# Reading a nanobody interface on a PadR regulator, swap by swap

Our target was a protein from Erysipelotrichaceae that contains the N-terminal domain of a PadR transcription regulator. The site centred on a helix with exposed rings and charged side chains, flanked by strands and a lysine-rich N-terminal stretch.

The target sequence: MPKKDHSKKNAFFKLELLVLSALRRQDYYGYEISGIIREHTHGMFDIKDGVLYPLLYRLEQSGYISSFTRTVRNRKRVYYHLESKGISYLDQLIVEYQSRISIIDEFIQWSKQGIEADQPK

The starting nanobody: EVQLLESGGGEVQPGGSLRLSCAASGFTVGTSIMSWYRQAPGKQREWVSVIFPDGRTMYAESVKGRFTISRDNAKNTLYLQMSSLRAEDTAVYYCAKTEEYDDYFHMIWGQGTLVTVKP

Folding the sequences together gives this model.
Amino acid sequence: MPKKDHSKKNAFFKLELLVLSALRRQDYYGYEISGIIREHTHGMFDIKDGVLYPLLYRLEQSGYISSFTRTVRNRKRVYYHLESKGISYLDQLIVEYQSRISIIDEFIQWSKQGIEADQPK
Amino acid sequence: EVQLLESGGGEVQPGGSLRLSCAASGFTVGTSIMSWYRQAPGKQREWVSVIFPDGRTMYAESVKGRFTISRDNAKNTLYLQMSSLRAEDTAVYYCAKTEEYDDYFHMIWGQGTLVTVKP
């Protein structure tokens, strides 16, 4: 089976939600992005460099972010900046995520109400 | 269809140098996101370096300044020049191609080549 299209339909959110959210706060050096995400998600999400850098490349090619080089203490570092197009895309990703969570919460509430109603004794 | 064949591994003394090669077929190296990974005994496979279609390169902090990723588009071959080798660089090194499926990344791996840095 050469095609794996179905795995994308099961994702609750895209990893770029986390990356773009981090960059909404400020521009970051590439190595900082994974650390910021890991710290603020309490270790839940640890995007490895082998996944992070291709993702950043793709986001840049799509115009959602830009990169620039800054020399700090005689070392070149590549920083990333969230662009206007990327802000719009991030807002869309957040709405999609929140909608999915709301639907799941509604289903869970339905599930709990049925059990409580059936357990008066 | 897509194949990656690594070579150039071997034994080397600390401080020595090696050049790894990855001959690719079934796709064009120059238009692909190409990476090197490594896996030491008892450890998880870790990213080492990447080269992008536009020629930009990135390195893991542990190898920055000692390793250089490059490619020869005419030979459809990826390279990793390793210098100032240390015992902790001992690992099986893998060439990898990143394939993108909408919102998901998939790696295609070579068979690996063993690099042993003698203590």
């Amino acid at each position: 089976m050469p095609k794996k299209d179905h795995s994308k339909k099961n994702a609750f959110f895209k990893l770029e939600l986390l990356v773009l959210s981090a960059l909404r706060r400020q521009d970051y050096y590439g190595y900082e992005i994974s650390g910021i995400i890991r710290e603020h998600t309490h270790g839940m999400f640890d995007i490895k460099d082998g996944v992070l850098y291709p993702l950043l490349y793709r986001l840049e090619q799509s115009g959602y972010i830009s990169s620039f080089t800054r020399t700090v203490r005689n070392r070149k570092r590549v920083y990333y900046h969230l662009e206007s197009k990327g802000i719009s895309y991030l807002d869309q990703l957040i709405v999609e995520y929140q909608s999915r969570i709301s639907i799941i919460d509604e289903f869970i509430q339905w599930s709990k109400q049925g059990i409580e109603a059936d357990q008066p004794k | 269809e897509v194949q990656l064949l690594e070579s150039g591994g071997g034994e080397v003394q600390p401080g020595g140098s090696l050049r790894l090669s990855c001959a690719a077929s079934g796709f064009t190296v120059g238009t692909s996101i190409m990476s090197w990974y490594r896996q030491a005994p008892g450890k998880q496979r870790e990213w080492v370096s990447v080269i992008f279609p536009d020629g930009r390169t990135m390195y893991a902090e542990s190898v920055k300044g000692r390793f250089t990723i490059s490619r020869d588009n005419a030979k459809n071959t990826l390279y990793l020049q390793m210098s100032s080798l240390r015992a902790e660089d001992t690992a099986v090194y893998y060439c990898a191609k990143t394939e993108e499926y909408d919102d998901y990344f998939h790696m295609i791996w070579g068979q690996g080549t063993l690099v042993t840095v003698k203590p």

Every structure and outcome here was predicted by a computer model, and none was tested by experiment. Residues are numbered sequentially along each chain, without an antibody numbering scheme.

At the start, the binder's Ile33, Trp47, Phe52 and Phe105 lay against the target helix, between Asp49 and Tyr57. Around them, the binder's Arg56, Glu100 and Asp102 formed salt bridges with the target's Glu60, Arg58 and Lys8, respectively. Each mutant was made from, and compared with, the best design up to that point, which I'll call the working design.

## 1. M58F

Let's begin in CDR2, where the binder's Met58 rested against the target's Tyr53 and Val78. On this prediction, M58F made binding stronger. Phenylalanine kept both partners, and the binder's Phe105 gained contact with the target's Arg58. A rigid ring probably fitted this hydrophobic patch better than a flexible chain. This mutant became the working design.

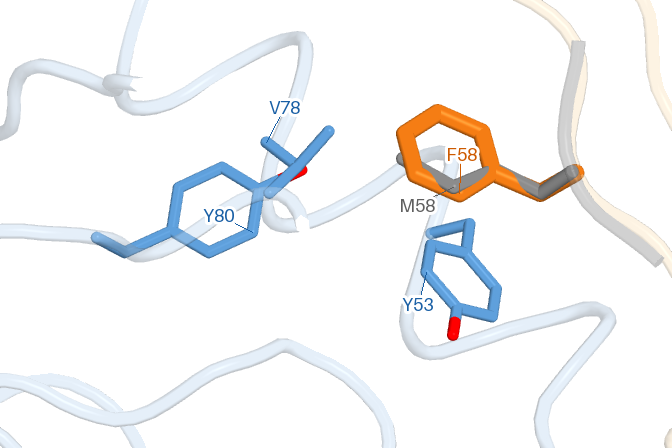
M58F beside the target's Tyr53, Val78 and Tyr80, with the old side chain gray, the new one orange and target residues blue. Here and below, any dashes link polar atoms that lie close in one sampled model; a bond that most other predictions lack is treated as absent in the text.

## 2. Y104W

Over in CDR3, Tyr104 only grazed the target's Arg58. For the Y104W mutant, predicted affinity fell relative to the working design. Tryptophan did settle against the target's Lys8, so notice that a new contact need not be a gain. Perhaps the larger ring was a poor match for these charged surroundings. Tyrosine stayed.

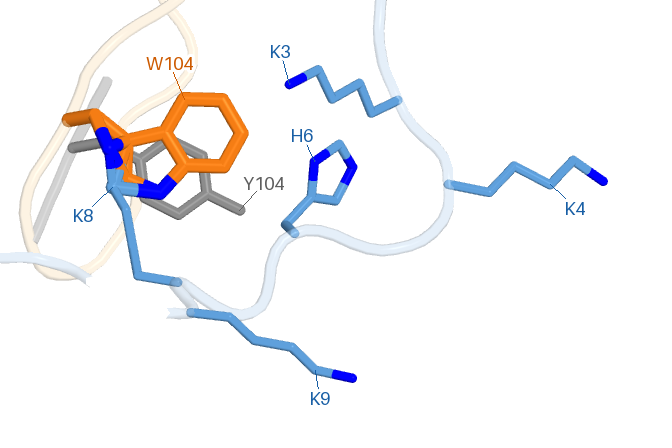
Y104W with the target's Lys3, Lys4, His6, Lys8 and Lys9.

## 3. D54M/F58M

This mutant changed two CDR2 residues: Asp54, which brushed the target's Tyr57, and Phe58, which lay on its Tyr53 and Val78. Once D54M/F58M was made, the binder was expected to grip far more loosely than the working design. No reliable pose emerged. Undoing the first swap probably cost something, but the share due to D54M could not be separated out. Neither swap was kept.

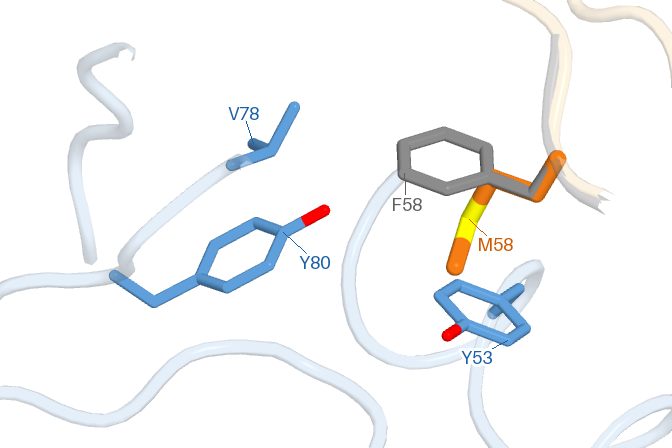
F58M, with the mutant laid onto the earlier pose, near the target's Tyr53, Val78 and Tyr80.

## 4. P53R/D54Y

The binder's Pro53 pressed against the target's Tyr57, while neighbouring Asp54 hardly reached it. The computed verdict on P53R/D54Y was greatly reduced binding. The model could not place this mutant with confidence. Losing proline may have loosened CDR2, or two large side chains may have crowded it. The pair was dropped.

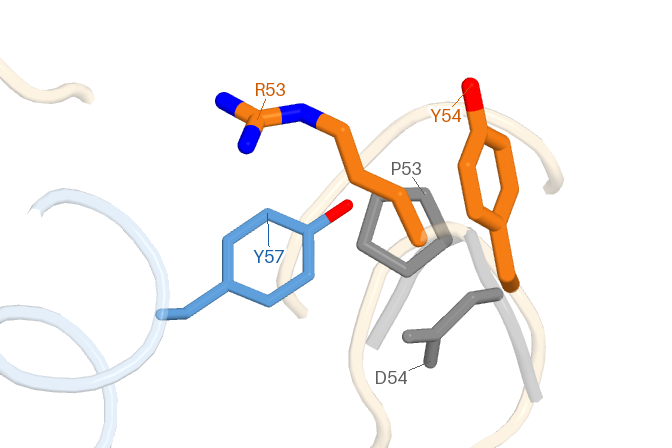
P53R/D54Y laid onto the earlier pose, beside the target's Tyr57.

## 5. R56H

Arg56, also in CDR2, did two jobs: it formed a salt bridge with the target's Glu60 and a hydrogen bond to its Ser67. In the model, R56H made the nanobody a far looser binder, with no trustworthy pose. Histidine is shorter and mostly uncharged, so it plausibly could replace neither interaction. The working design kept arginine.

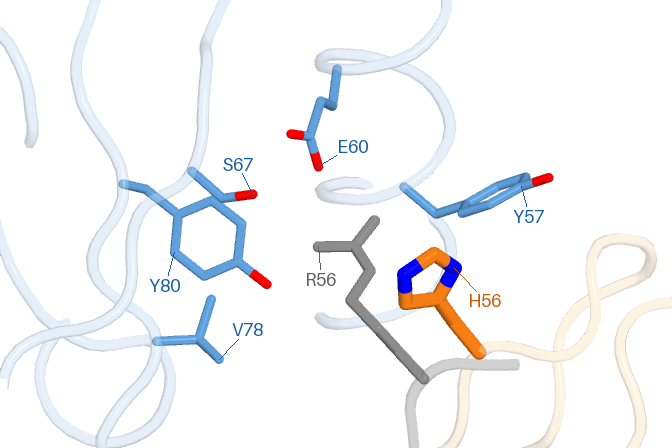
R56H with the target's Tyr57, Glu60, Ser67, Val78 and Tyr80.

## 6. F52M/Y104E

Here we had a swap in each of two loops. Phe52 in CDR2 covered the target's Tyr53, Pro54 and Tyr57, and Tyr104 in CDR3 skimmed its Arg58. Applied to this binder, F52M/Y104E was predicted to benefit binding.

The pose shifted. Met52 held on to the target's Tyr53 and Tyr57, Glu104 found no steady partner, and the binder's Tyr101 lost a backbone hydrogen bond to the target's Arg58. Methionine's flexibility may have helped, as may a negative charge near a basic surface, but neither swap was tested alone. Both entered the working design.

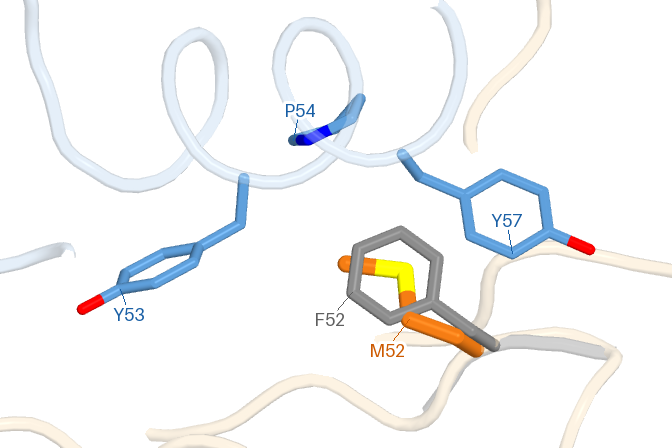
F52M against the target's Tyr53, Pro54 and Tyr57.

## 7. D103I

Asp103 in CDR3 lay just within reach of the target's Lys14 and Arg58. By this prediction, D103I made binding much weaker. Isoleucine did nestle against the target's Ala11 and Lys14, but that apparently could not repay the loss of a negative charge near two positive ones. Aspartate remained.

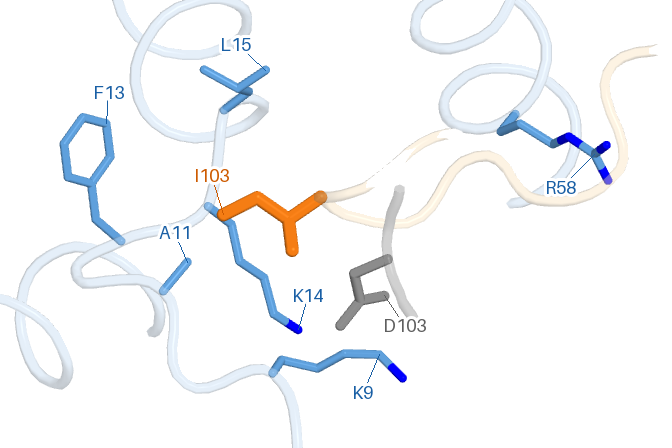
D103I among target residues including Ala11, Lys14 and Arg58.

## 8. P53Y

Back in CDR2, Pro53 still leaned on the target's Tyr57. For the P53Y mutant, computed affinity dropped sharply, and there was no dependable pose to inspect. Both mutants that replaced this proline fared badly, which suggests that its compact ring shaped the loop or fitted where larger side chains could not. The swap was discarded.

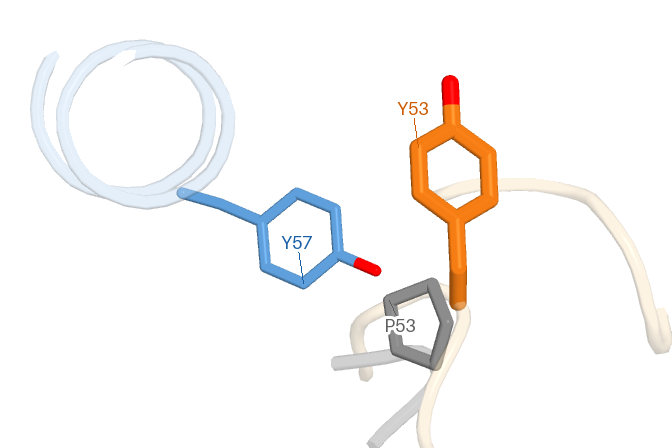
P53Y next to the target's Tyr57.

## 9. E100R

Now consider Glu100 in CDR3, which lay along the target's Arg58 and formed a salt bridge with it. With E100R in place, the binder was predicted to hold the target more loosely.

The new arginine bridged to the target's Glu16, and the binder's Ile33 gained contact with the target's Tyr57. But Arg100 still lay against the target's Arg58, positive beside positive, and that repulsion probably outweighed the gains. The working design was unchanged.

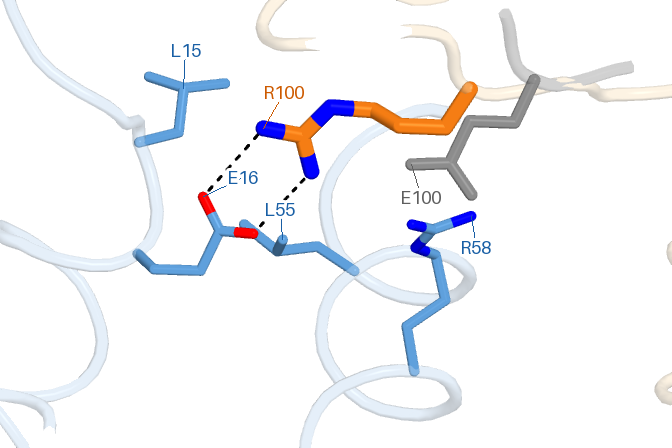
E100R with the target's Leu15, Glu16, Leu55 and Arg58.

## 10. E100Q

This swap gave the same glutamate, the partner of the target's Arg58, a neutral replacement of similar shape. The model's verdict on E100Q was reduced binding. Glutamine still touched that arginine, but the salt bridge was gone, which points to charge as the useful property here. The swap was not carried forward.

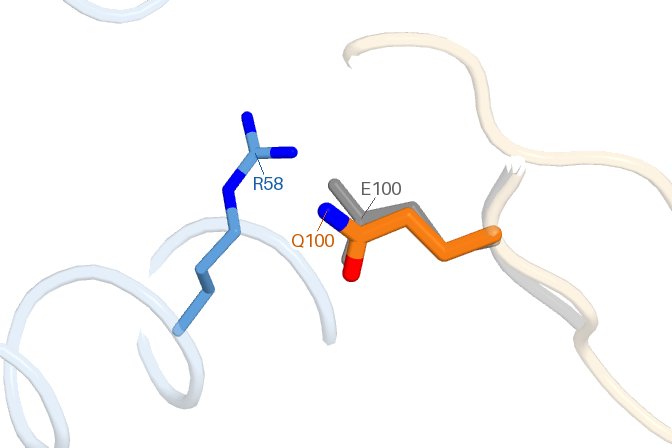
E100Q beside the target's Arg58.

## 11. D102A

Asp102 in CDR3 had begun paired with the target's Lys8, but in the working design it had no steady contact. D102A left the nanobody, as modelled, neither a tighter nor a looser binder. Alanine found no partner either, so this side chain seemed to contribute little in this pose. The working design retained aspartate.

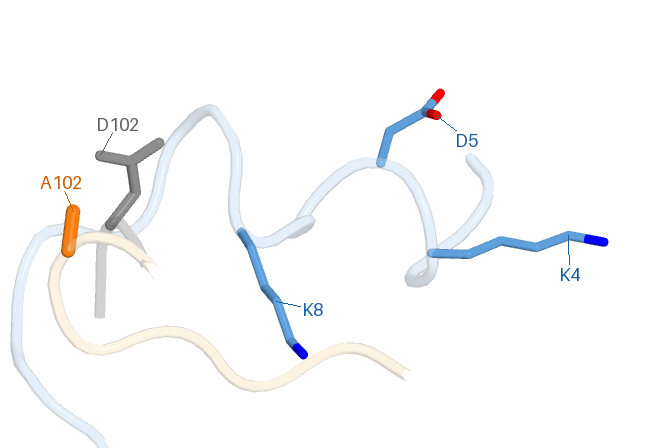
D102A with the target's Lys4, Asp5 and Lys8.

## 12. R56K/F105D

The binder's Arg56 engaged the target's Glu60 and Ser67, while Phe105 in CDR3 sat on the target's Pro54 and Leu55. Together, R56K/F105D was predicted to be highly detrimental to binding, and no convincing pose was found. Lysine keeps the charge but lacks arginine's hydrogen-bonding geometry, and aspartate brings a charge to a hydrophobic patch. Either or both could have been responsible, and neither was kept.

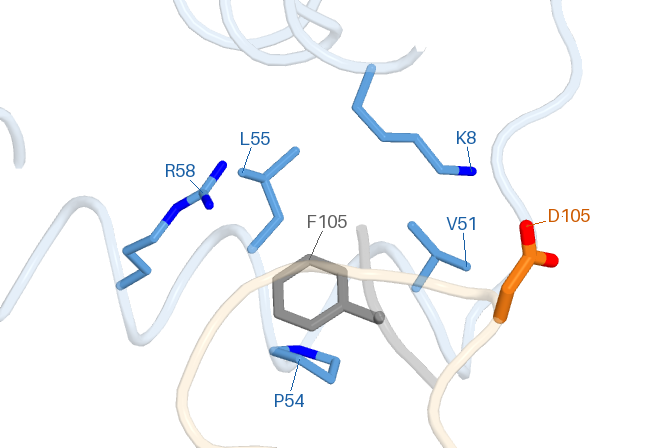
F105D, with the mutant laid onto the earlier pose, near the target's Lys8, Val51, Pro54, Leu55 and Arg58.

## 13. E100D

The binder's Glu100, still lying against the target's Arg58 and bridged to it, was next shortened by one carbon. On this prediction, E100D strengthened binding. Aspartate kept the salt bridge without the packing, and the binder's Met52 gained contact with the target's Pro54. The shorter acid may have held the charge with less flexibility, or let the binder sit closer. This became the working design.

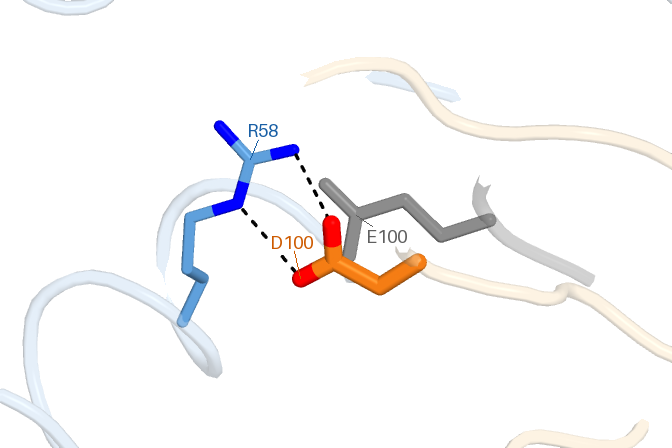
E100D facing the target's Arg58.

## 14. F58N

Recall that the binder's Phe58 spanned the target's Tyr53 and Val78. For the F58N mutant, predicted affinity fell. Asparagine reached only Tyr53, although the binder's Asp54 and Glu61 picked up contacts with the target's Tyr57 and Tyr31, respectively. A small polar side chain presumably covered the patch less well than the ring. Phenylalanine stayed.

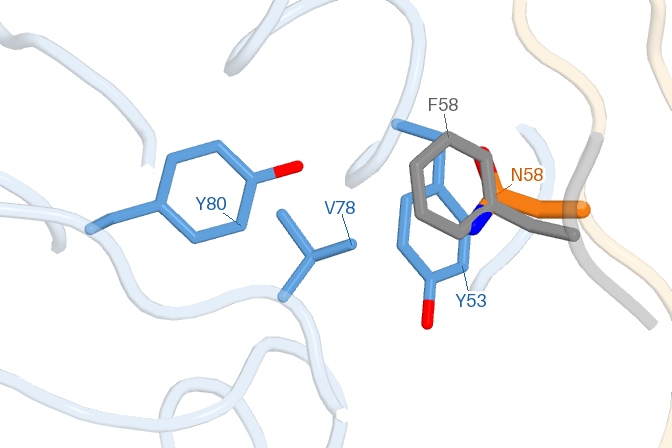
F58N with the target's Tyr53, Val78 and Tyr80.

## 15. R56Y

This mutant put an aromatic ring in place of Arg56, the binder's link to the target's Glu60 and Ser67. Once R56Y was made, the modelled grip was far looser.

Both polar links vanished and the pose moved. The binder's Tyr56, Asp54 and Phe58 gathered on the target's Tyr57, while its Met52, Pro53 and Phe58 lost their respective contacts with the target's Tyr53, Tyr57 and Val78. Arginine had apparently helped keep CDR2 in register, and it was retained.

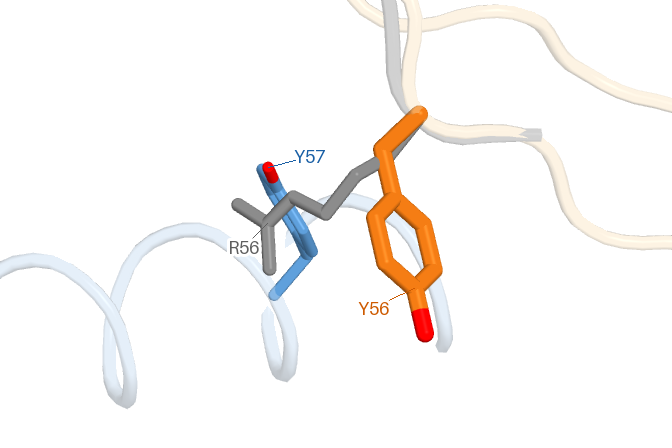
R56Y beside the target's Tyr57, with the old binder laid onto the new pose.

## 16. E104D

Glu104 in CDR3 made only glancing contact with the target's Ser7, Lys8, Lys9 and Arg58. The computed verdict on E104D was essentially unchanged binding. Aspartate rested against Lys8 of the target and kept the negative charge, so length seemed to matter little here. Glutamate remained in the working design.

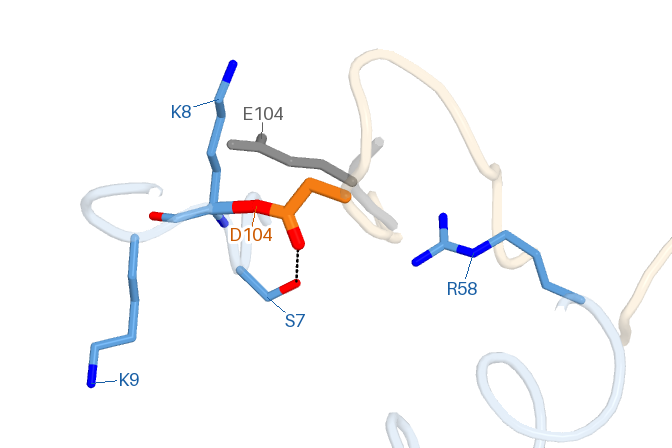
E104D with the target's Ser7, Lys8, Lys9 and Arg58.

## 17. F58L/F105Y

Two binder phenylalanines changed together. Phe58 touched the target's Tyr53 and Val78, and Phe105 by now lay across its Val51, Pro54, Leu55 and Arg58. F58L/F105Y was predicted to give a much looser binder.

Leu58 reached only the target's Tyr53, and Tyr105 left the helix, scarcely meeting the target's Lys8. Among other changes, the binder's Arg56 lost its hydrogen bond to the target's Ser67. Leucine may have been too small, and the added hydroxyl unwelcome on a hydrophobic surface, but we can't divide the blame. Both swaps were dropped.

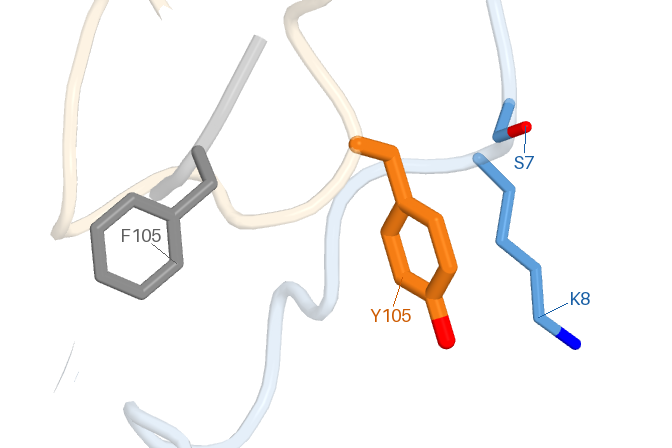
F105Y near the target's Ser7 and Lys8, with the old binder laid onto the new pose.

## 18. E104R

This swap reversed the charge of the binder's Glu104, at the fringe of the target's Ser7, Lys8, Lys9 and Arg58. Applied to the working design, E104R was predicted to harm binding. Arginine made no lasting contact, and the pose shifted. The binder's Met52 came off the target's Pro54, and its Asp103 lost a salt bridge with the target's Lys14. The basic surface probably repelled the new charge, and the swap was not kept.

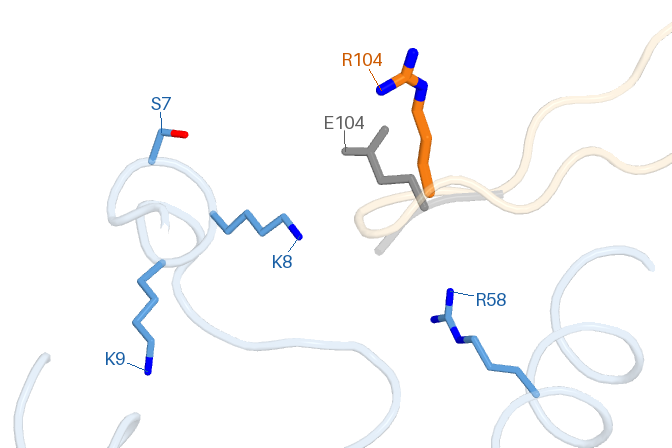
E104R with the target's Ser7, Lys8, Lys9 and Arg58.

## What this target wants from a binder

The best design of the series was mutant 13, which carried F52M/M58F/E100D/Y104E. Its interface was modelled with confidence, and its predicted binding was far better than the start's.

Its sequence: EVQLLESGGGEVQPGGSLRLSCAASGFTVGTSIMSWYRQAPGKQREWVSVIMPDGRTFYAESVKGRFTISRDNAKNTLYLQMSSLRAEDTAVYYCAKTEDYDDEFHMIWGQGTLVTVKP

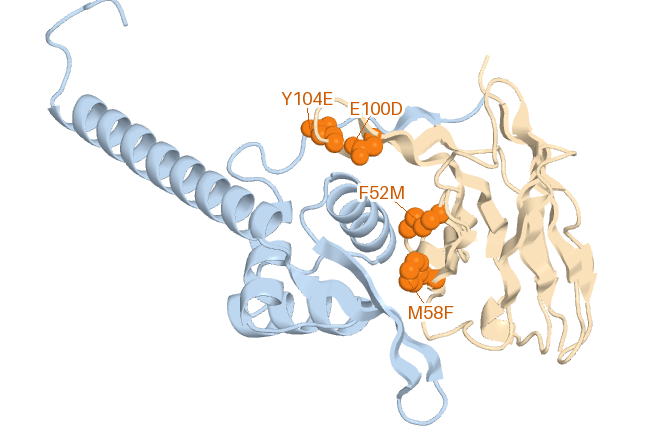
The whole final complex, with the target pale blue, the binder pale orange and side chains that differ from the start as orange spheres.

So what should you take away? First, the predictions favored hydrophobic cover over the target helix and the strand beside it. At binder position 58, phenylalanine did better than methionine or asparagine against the target's Tyr53 and Val78. The binder's Met52, Pro53 and Phe105 also lay on the helix, although positions 52 and 105 were only ever changed alongside another swap.

Second, they favored matched charges: arginine at binder position 56 for the target's Glu60 and Ser67, and an acidic CDR3. That meant an acid, preferably aspartate, at 100 for the target's Arg58, aspartate at 103 for its Lys14, and either acid at 104. Position 102 tolerated alanine.

Some contacts were never varied, so their preferences remain open. The binder's Ile33, Trp47 and Thr98 touched the helix, and its His106 through Trp109 ran along the target's N-terminal stretch, with backbone hydrogen bonds to Lys3 and Asp5.

Finally, the predictions argued against replacing the binder's Arg56, putting bulk at 53 or a small polar residue at 58, removing the acid at 100 or 103, and bringing positive charge to 100 or 104. Several mutants gained contacts and still lost predicted affinity, so always ask what a new contact has displaced.